# A nanobody against a bacterial GIY-YIG domain protein

A leucine stood out at this site, offering a binder both a hydrophobic side chain and the backbone of a β-strand. It belonged to the target, a bacterial GIY-YIG domain-containing protein, and the binder was a nanobody. Every structure and binding effect described here was computed rather than measured.

Target sequence: MQYYVYMLRSLKDNNLYVGISHNPSIRVTQHNAGKTSSTKSRRPFVLIYKELYPSRIEAREREKYLKSYAGSKEKMQILENIGV

Starting nanobody: QVQLQESGGGLVQAGGSLRLSCAASGRTSIINSMGWFRKAPGKEREFVAAINLVRDRTYYADSVKGRFAFSRDNAKNTVYLQMNSLKPEDTAVYYCVATDAAIASGDYESYFDYWGQGTQVTVSS

This is the structural model for those sequences.
């Protein structure tokens, strides 16, 4: 069962949000509808990047890495590589 | 919309080599991974090779490791599959595939939204 690690950009604060989901497009709609309390004040968001993993476990390990201090350099490299 | 066009297929004797090409056109800026699948008669489609273009990582099926090599030409939006030491069991229609996601592995055909029409590779004994 495939799972995504996705990255959103807040149009309010220009900062990133990293999450996991079966369907990032639906998940970003839920964030923008105010259905997630932790992101409600930062709306609106745009989906800028997604990575595809064969399992939720692998996606969650990647998510944890990208949220960590050690993953900050790689997040910036990804943004540079996709041109955002 | 992304269009994929394969070329370079043909007939080759066992032990020989072929180089497949796949040219992408249309909205190519959205493509973050590309790859190859193959379909032999009476078998399900199987993964051959793929590349995550964002992280520059390449994946190969075990059956082709050491014999097939993936490469790309970013200026031409083209990827290549160099197939060496070909065997009769490599006979198949080879499909170029692409997706807007950065993949962590290539072995799930459902990952790829864009598919070429295929090119026939026939390896005679």
């Amino acid at each position: 069962m495939q799972y995504y690690v996705y990255m959103l950009r807040s149009l309010k604060d220009n900062n990133l949000y990293v999450g996991i989901s079966h369907n990032p497009s639906i998940r970003v709609t839920q964030h923008n509808a105010g259905k997630t309390s932790s992101t409600k004040s930062r709306r609106p968001f745009v989906l800028i990047y997604k990575e595809l993993y064969p399992s939720r476990i692998e996606a969650r390990e990647r998510e944890k890495y990208l949220k960590s201090y050690a993953g900050s350099k790689e997040k910036m490299q990804i943004l540079e590589n996709i041109g955002v | 919309q992304v269009q994929l066009q394969e070329s370079g297929g043909g007939l080759v004797q066992a032990g020989g080599s072929l180089r497949l090409s796949c040219a992408a056109s249309g909205r190519t800026s959205i493509i973050n991974s590309m790859g190859w699948f193959r379909k032999a008669p009476g078998k399900e489609r199987e993964f051959v090779a793929a590349i995550n273009l964002v992280r520059d990582r390449t994946y190969y099926a075990d059956s082709v490791k050491g014999r097939f090599a993936f490469s790309r030409d970013n200026a031409k939006n083209t990827v290549y599959l160099q197939m060496n030491s070909l065997k009769p069991e490599d006979t198949a229609v080879y499909y170029c595939v692409a997706t807007d996601a950065a993949i962590a592995s290539g072995d799930y055909e459902s990952y790829f939204d864009y598919w070429g029409q295929g090119t026939q590779v026939t390896v005679s004994s």

Numbering runs sequentially along each chain, without an antibody scheme. The leucine was the target's Leu52, on a strand running from Ile48 to Tyr53. The nanobody's CDR3 loop lay along that strand and reached Gln2 and Tyr4, while CDR2 faced the target's helical residues Arg62, Glu74, Asn81 and Ile82.

Each candidate carried one or more swaps in the nanobody and was compared with the parent, the best design up to that point.

## 1. Tyr108→Trp

Swapping Tyr108 for tryptophan in CDR3 gave a poorer predicted binder. The tyrosine had only grazed the target's Pro54, and the candidate could not be placed reliably. So faint a contact did not explain the loss, and the parent stayed.

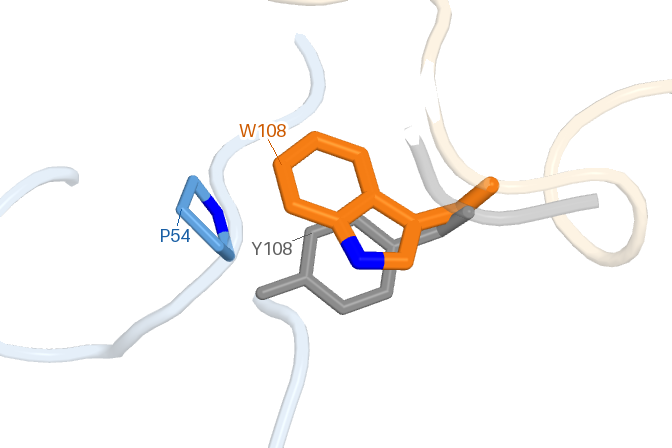
Tyr108→Trp beside the target's Pro54, with the old side chain gray, the new one orange and target residues blue. Each close-up shows one of several predicted models, with close polar atoms joined by dashes; only those that persist from model to model count as bonds in the text.

## 2. Ala101→Asp

With Ala101→Asp in CDR3, computed binding went down sharply. Alanine had rested against the target's Tyr4 and Lys50, whereas the candidate had no dependable binding geometry. A nearby lysine might seem to invite an acid, but this spot probably had little room for a larger, charged group.

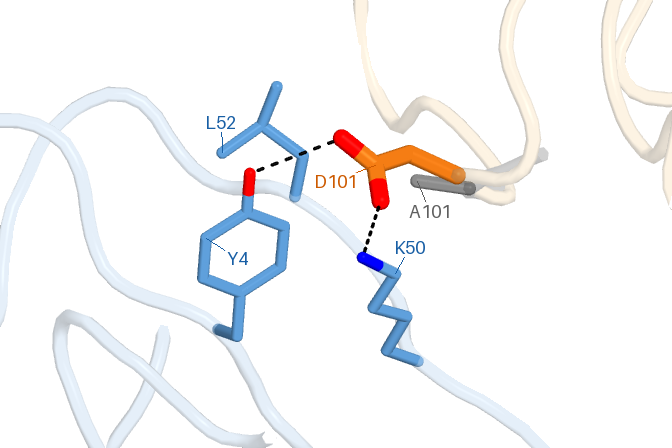
Ala101→Asp with the target's Tyr4, Lys50 and Leu52.

## 3. Asn32→Arg

The CDR1 swap Asn32→Arg raised predicted affinity. Asparagine had made no lasting contact, while arginine lay against the target's Ile82. Despite its charge, arginine has a long hydrocarbon stem and a flat tip, either of which could have covered some of that nonpolar surface. This candidate became the parent.

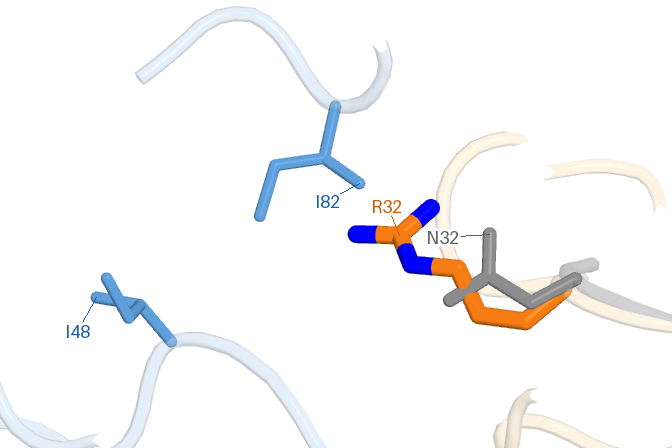
Asn32→Arg near the target's Ile48 and Ile82.

## 4. Ser110→Thr

Ser110→Thr, in CDR3, left the modelled interaction about as strong as before. Serine had hydrogen-bonded to the target's Gln2, which threonine merely brushed. That bond apparently contributed little, as is common where water competes for polar groups. Serine was kept.

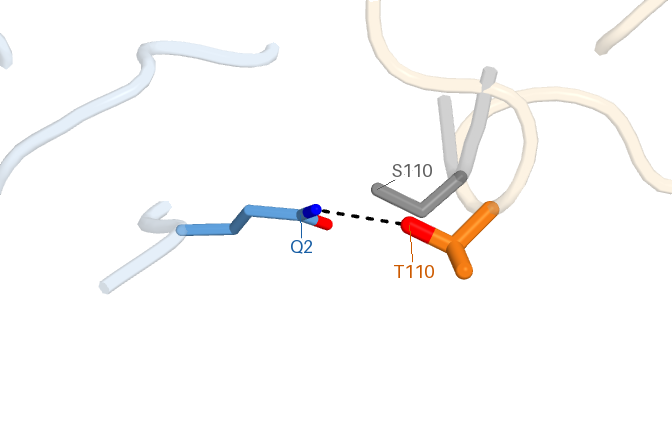
Ser110→Thr next to the target's Gln2.

## 5. Val54→Arg

The candidate with Val54→Arg in CDR2 underperformed badly in silico. Valine had nestled among the target's Tyr49, Ile78 and Ile82, with its backbone hydrogen-bonded to Asn81. No trustworthy complex emerged with arginine, whose length and charge likely suited this compact hydrophobic patch poorly.

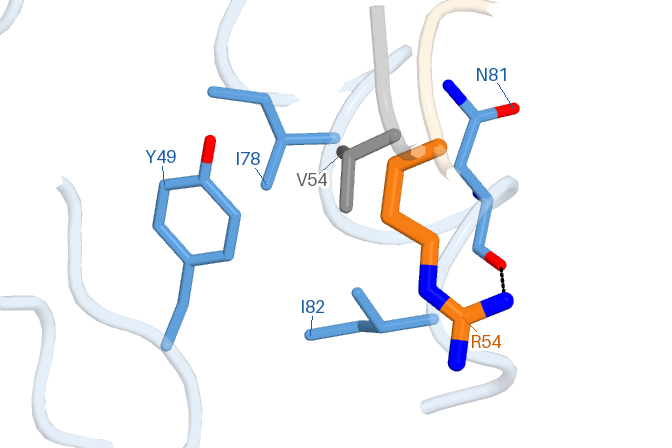
Val54→Arg among the target's Tyr49, Ile78, Asn81 and Ile82.

## 6. Arg32→Gln, Arg55→Glu and Ala102→Met

Together, Arg32→Gln, Arg55→Glu and Ala102→Met made a far poorer predicted binder, with no reliable placement. In the parent, Arg32 had touched the target's Ile82, and Arg55 in CDR2 had formed a salt bridge with Glu74. Ala102 in CDR3 had sat against Tyr49 and Glu51, pairing its backbone with Lys50 and Leu52. Glutamate might have repelled Glu74, and methionine might have crowded the strand, but no single swap could be blamed.

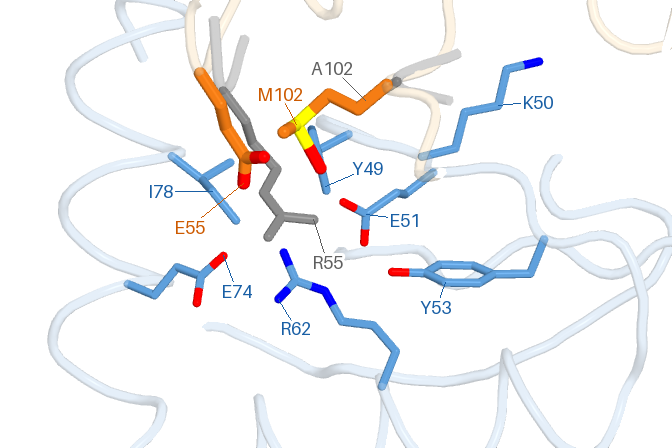
Ala102→Met and Arg55→Glu with the target's Tyr49, Lys50, Glu51, Tyr53, Arg62, Glu74 and Ile78.

## 7. Val54→Leu

Predicted affinity was much lower after Val54→Leu. Leucine still touched the target's Tyr49, Asn81 and Ile82, but the Ile78 contact and the backbone hydrogen bond to Asn81 disappeared. In CDR3, Ala101 gained contact with the target's Leu52 while Ala104 lost its backbone bond to it. Hydrophobicity alone was evidently not enough: the patch seemed to need valine's compact shape.

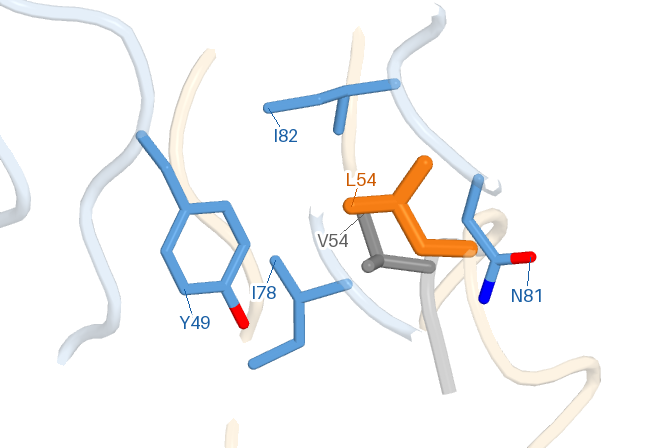
Val54→Leu amid the target's Tyr49, Ile78, Asn81 and Ile82.

## 8. Arg55→His, Ala104→Ser and Asp107→Glu

Combining Arg55→His in CDR2 with Ala104→Ser and Asp107→Glu in CDR3 strengthened the modelled interaction. Arg55 had paired with the target's Glu74 but also sat near the like charge of Arg62. Histidine, usually neutral, hydrogen-bonded to Glu74 without that repulsion.

Ser104 kept alanine's backbone bond to the target's Leu52 and its contact with Tyr53, and added a side-chain hydrogen bond to the Leu52 backbone. The nanobody's Ala101 also met Leu52, while neither acid at 107 engaged the target steadily. The credit could not be divided, and all three swaps passed into the new parent.

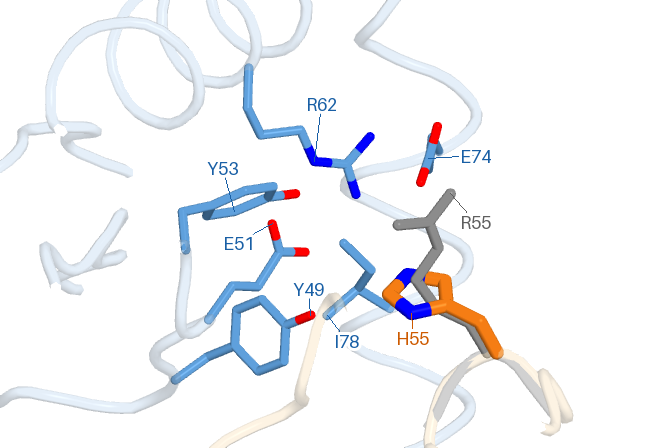
Arg55→His with the target's Tyr49, Glu51, Tyr53, Arg62, Glu74 and Ile78.

## 9. Ser104→Pro

Computed binding went down with Ser104→Pro. Proline leaned on the target's Leu52 but gave up serine's hydrogen bonds to it and the contact with Tyr53. The nanobody's Tyr108, which had been resting on Pro54, also lost that contact. With neither a backbone NH nor a hydroxyl, proline had nothing to donate to the strand, a plausible reason for the decline.

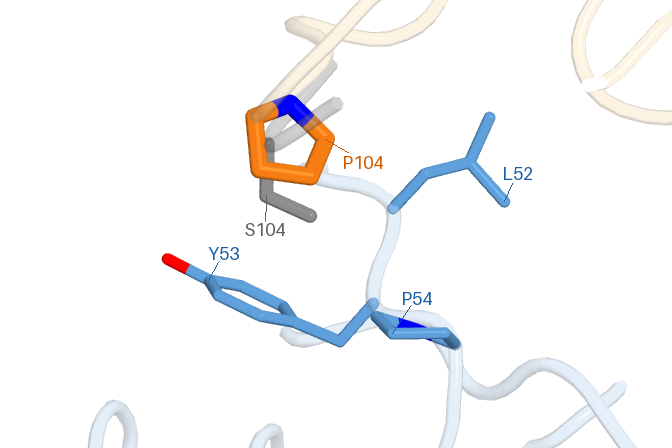
Ser104→Pro beside the target's Leu52, Tyr53 and Pro54.

## 10. Arg32→Lys

The Arg32→Lys candidate underperformed its parent in silico. Both side chains carried a positive charge and both lay against the target's Ile82, so the contacts did not account for the difference. Arginine's flat guanidinium group may have covered the surface better.

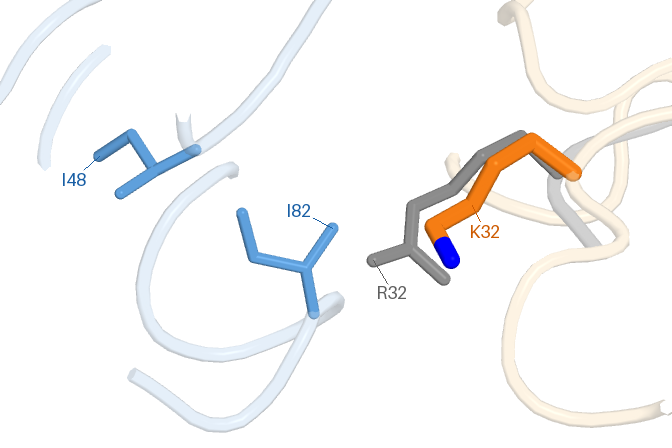
Arg32→Lys near the target's Ile48 and Ile82.

## 11. Ser104→Asp, Tyr108→Trp and Tyr111→Arg

With Ser104→Asp, Tyr108→Trp and Tyr111→Arg all in CDR3, predicted affinity fell steeply, and the binding geometry became uncertain. The parent had used Ser104 to bond to the target's strand, Tyr108 to cover Pro54, and Tyr111 to touch Gln2 and Leu52. Trp108 had already fared poorly alone in an earlier parent, but the new charges could also have contributed.

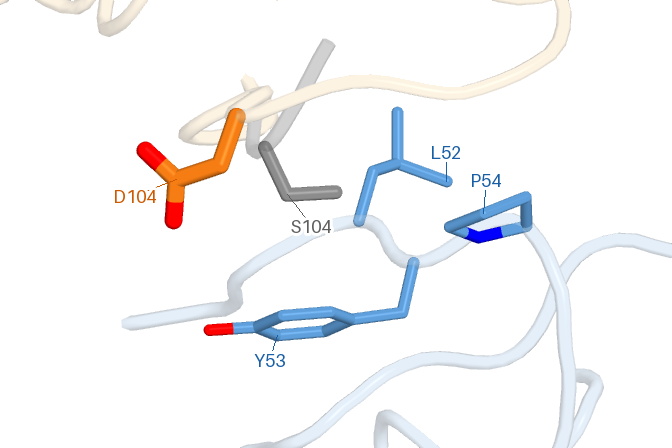
Ser104→Asp, with the candidate laid onto the parent's pose, beside the target's Leu52, Tyr53 and Pro54.

## 12. Tyr111→Trp

Tyr111→Trp produced a better predicted binder. Tyrosine had touched the target's Gln2 and Leu52, and tryptophan kept those contacts while extending over Tyr53 and Pro54. Its broader ring system probably buried more of this largely nonpolar surface. The nanobody's Ser110 lost its hydrogen bond to Gln2, which had already looked dispensable. This candidate took over as parent.

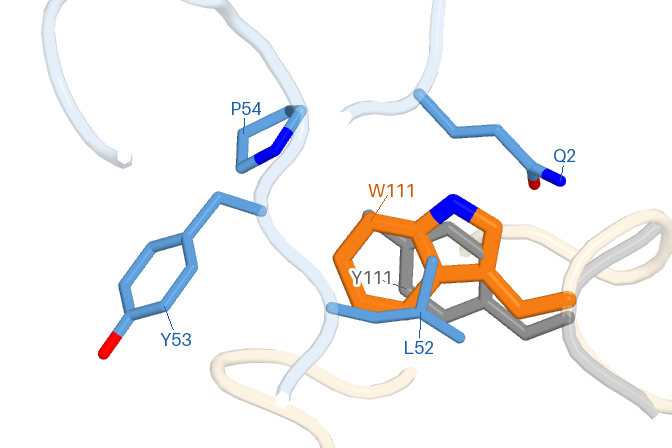
Tyr111→Trp with the target's Gln2, Leu52, Tyr53 and Pro54.

## 13. Ala101→Ile

The modelled interaction became much weaker with Ala101→Ile. Alanine had been tucked against the target's Lys50 and Leu52, and the candidate found no convincing fit. Since both an acid and a hydrophobic residue had now fared badly here, size was the likeliest common cause.

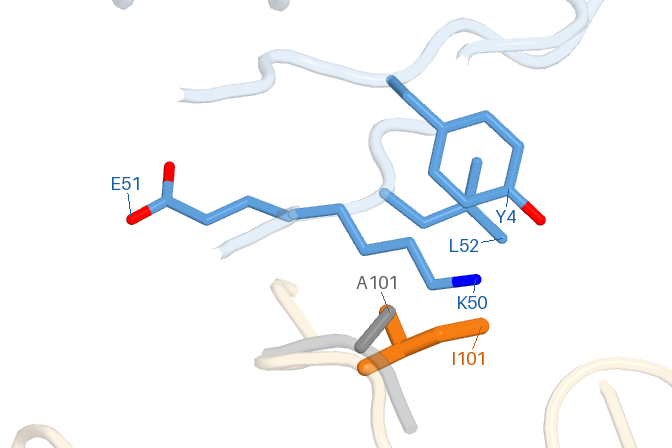
Ala101→Ile among the target's Tyr4, Lys50, Glu51 and Leu52.

## 14. Ala102→Phe

Ala102→Phe sent computed binding far down. Phenylalanine preserved alanine's contacts with the target's Tyr49 and Glu51 and its backbone bonds to Lys50 and Leu52, and even reached Ile82. However, the nanobody's Val54 left Tyr49 and Ile78 to lean on Asn81, and Ser104 lost its backbone pairing with Leu52. The ring appeared to win its extra contact by displacing its neighbors.

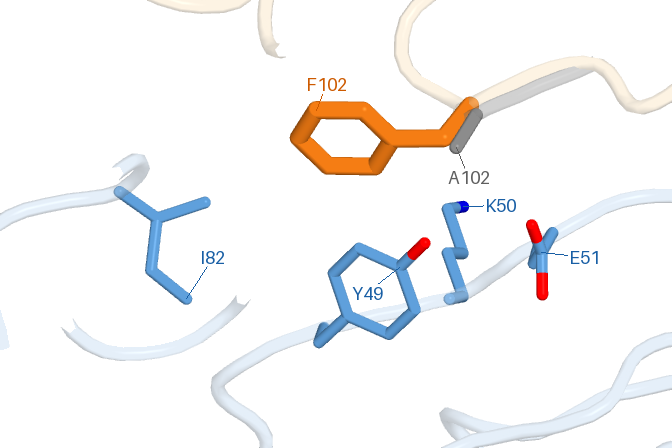
Ala102→Phe with the target's Tyr49, Lys50, Glu51 and Ile82.

## 15. Ser104→Thr

Predicted affinity was essentially unchanged by Ser104→Thr. Threonine kept the side-chain hydrogen bond to the backbone of the target's Leu52 and the contact with Tyr53. The backbone-to-backbone bond was lost, as was the nanobody's Val54 contact with Ile78. Unlike proline, threonine still offered a hydroxyl, which may have been enough. Serine stayed.

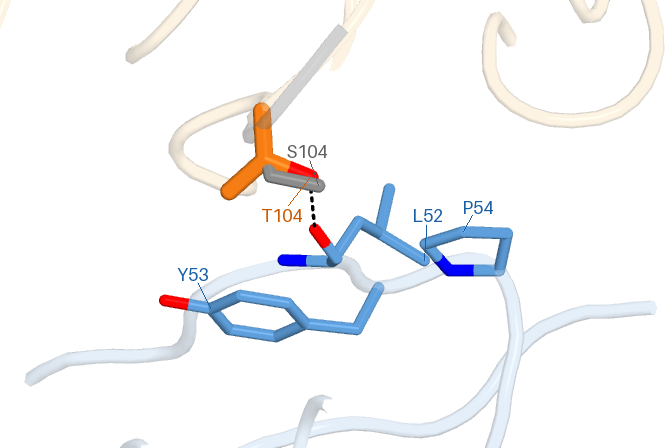
Ser104→Thr beside the target's Leu52, Tyr53 and Pro54.

## 16. Asp100→Ala

The candidate with Asp100→Ala in CDR3 performed on a par with its parent in silico. Aspartate's salt bridge to the target's Lys50 gave way to a glancing touch, and the nanobody's Tyr108 picked up contact with Met1. Either the bridge was worth little, as exposed ion pairs often are, or the new contact compensated. Aspartate was retained.

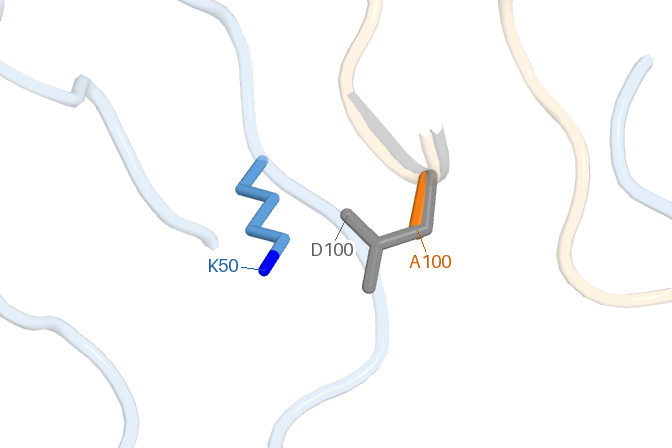
Asp100→Ala next to the target's Lys50.

## 17. Arg32→Ser, Ala101→Trp and Tyr108→Arg

A much poorer predicted binder resulted from Arg32→Ser, Ala101→Trp and Tyr108→Arg. The original residues had touched the target's Ile82, Lys50 and Leu52, and Pro54, respectively, but the candidate's position could not be established. Tryptophan at the apparently cramped position 101 was a natural suspect, though its effect was not isolated.

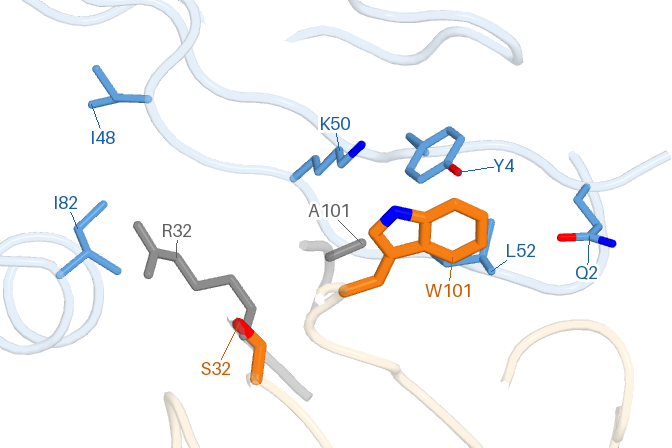
Ala101→Trp and Arg32→Ser with the target's Gln2, Tyr4, Ile48, Lys50, Leu52 and Ile82.

## 18. Trp111→Asp

After Trp111→Asp, the modelled interaction was far weaker. Aspartate hydrogen-bonded to the target's Gln2 and still touched Leu52, but no longer covered Tyr53 or Pro54. The nanobody's Ala101 also lost Leu52, and its Tyr108 lost Pro54. A small, charged group was apparently no substitute for broad aromatic coverage.

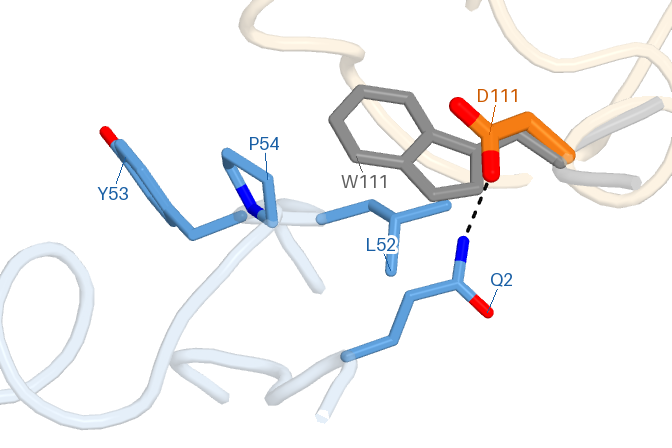
Trp111→Asp with the target's Gln2, Leu52, Tyr53 and Pro54.

## What the predictions favor

The best design overall was candidate 12, carrying Asn32→Arg, Arg55→His, Ala104→Ser, Asp107→Glu and Tyr111→Trp. Its predicted affinity was far higher than that of the starting nanobody, and its interface was modelled with confidence.

Final nanobody: QVQLQESGGGLVQAGGSLRLSCAASGRTSIIRSMGWFRKAPGKEREFVAAINLVHDRTYYADSVKGRFAFSRDNAKNTVYLQMNSLKPEDTAVYYCVATDAAISSGEYESWFDYWGQGTQVTVSS

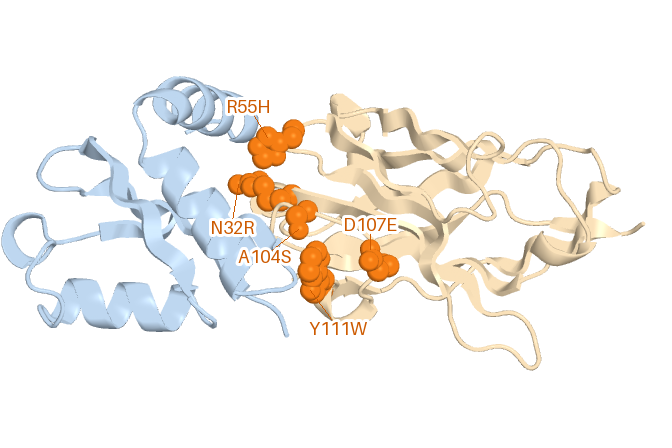
The final complex, with the target pale blue, the nanobody pale orange and side chains that differ from the start as orange spheres.

Along the target's strand, the predictions favored small residues that let CDR3 lie close: alanine at nanobody positions 101 and 102, and serine or threonine at 104 to bond with the Leu52 backbone. Beside them, they favored tryptophan at 111, spread over the target's Gln2, Leu52, Tyr53 and Pro54, and tyrosine at 108.

On the helical side, the preferred residues were valine at 54, against the target's Tyr49, Ile78 and Ile82, and arginine at 32, against Ile82. Histidine at 55 suited the spot between Glu74 and Arg62, although it was never tested alone. The polar contacts of the nanobody's Asp100 and Ser110 seemed optional.

The things to avoid, by these predictions, were larger side chains at 54, 101 and 102, proline at 104, lysine at 32, tryptophan at 108 and a small acid at 111.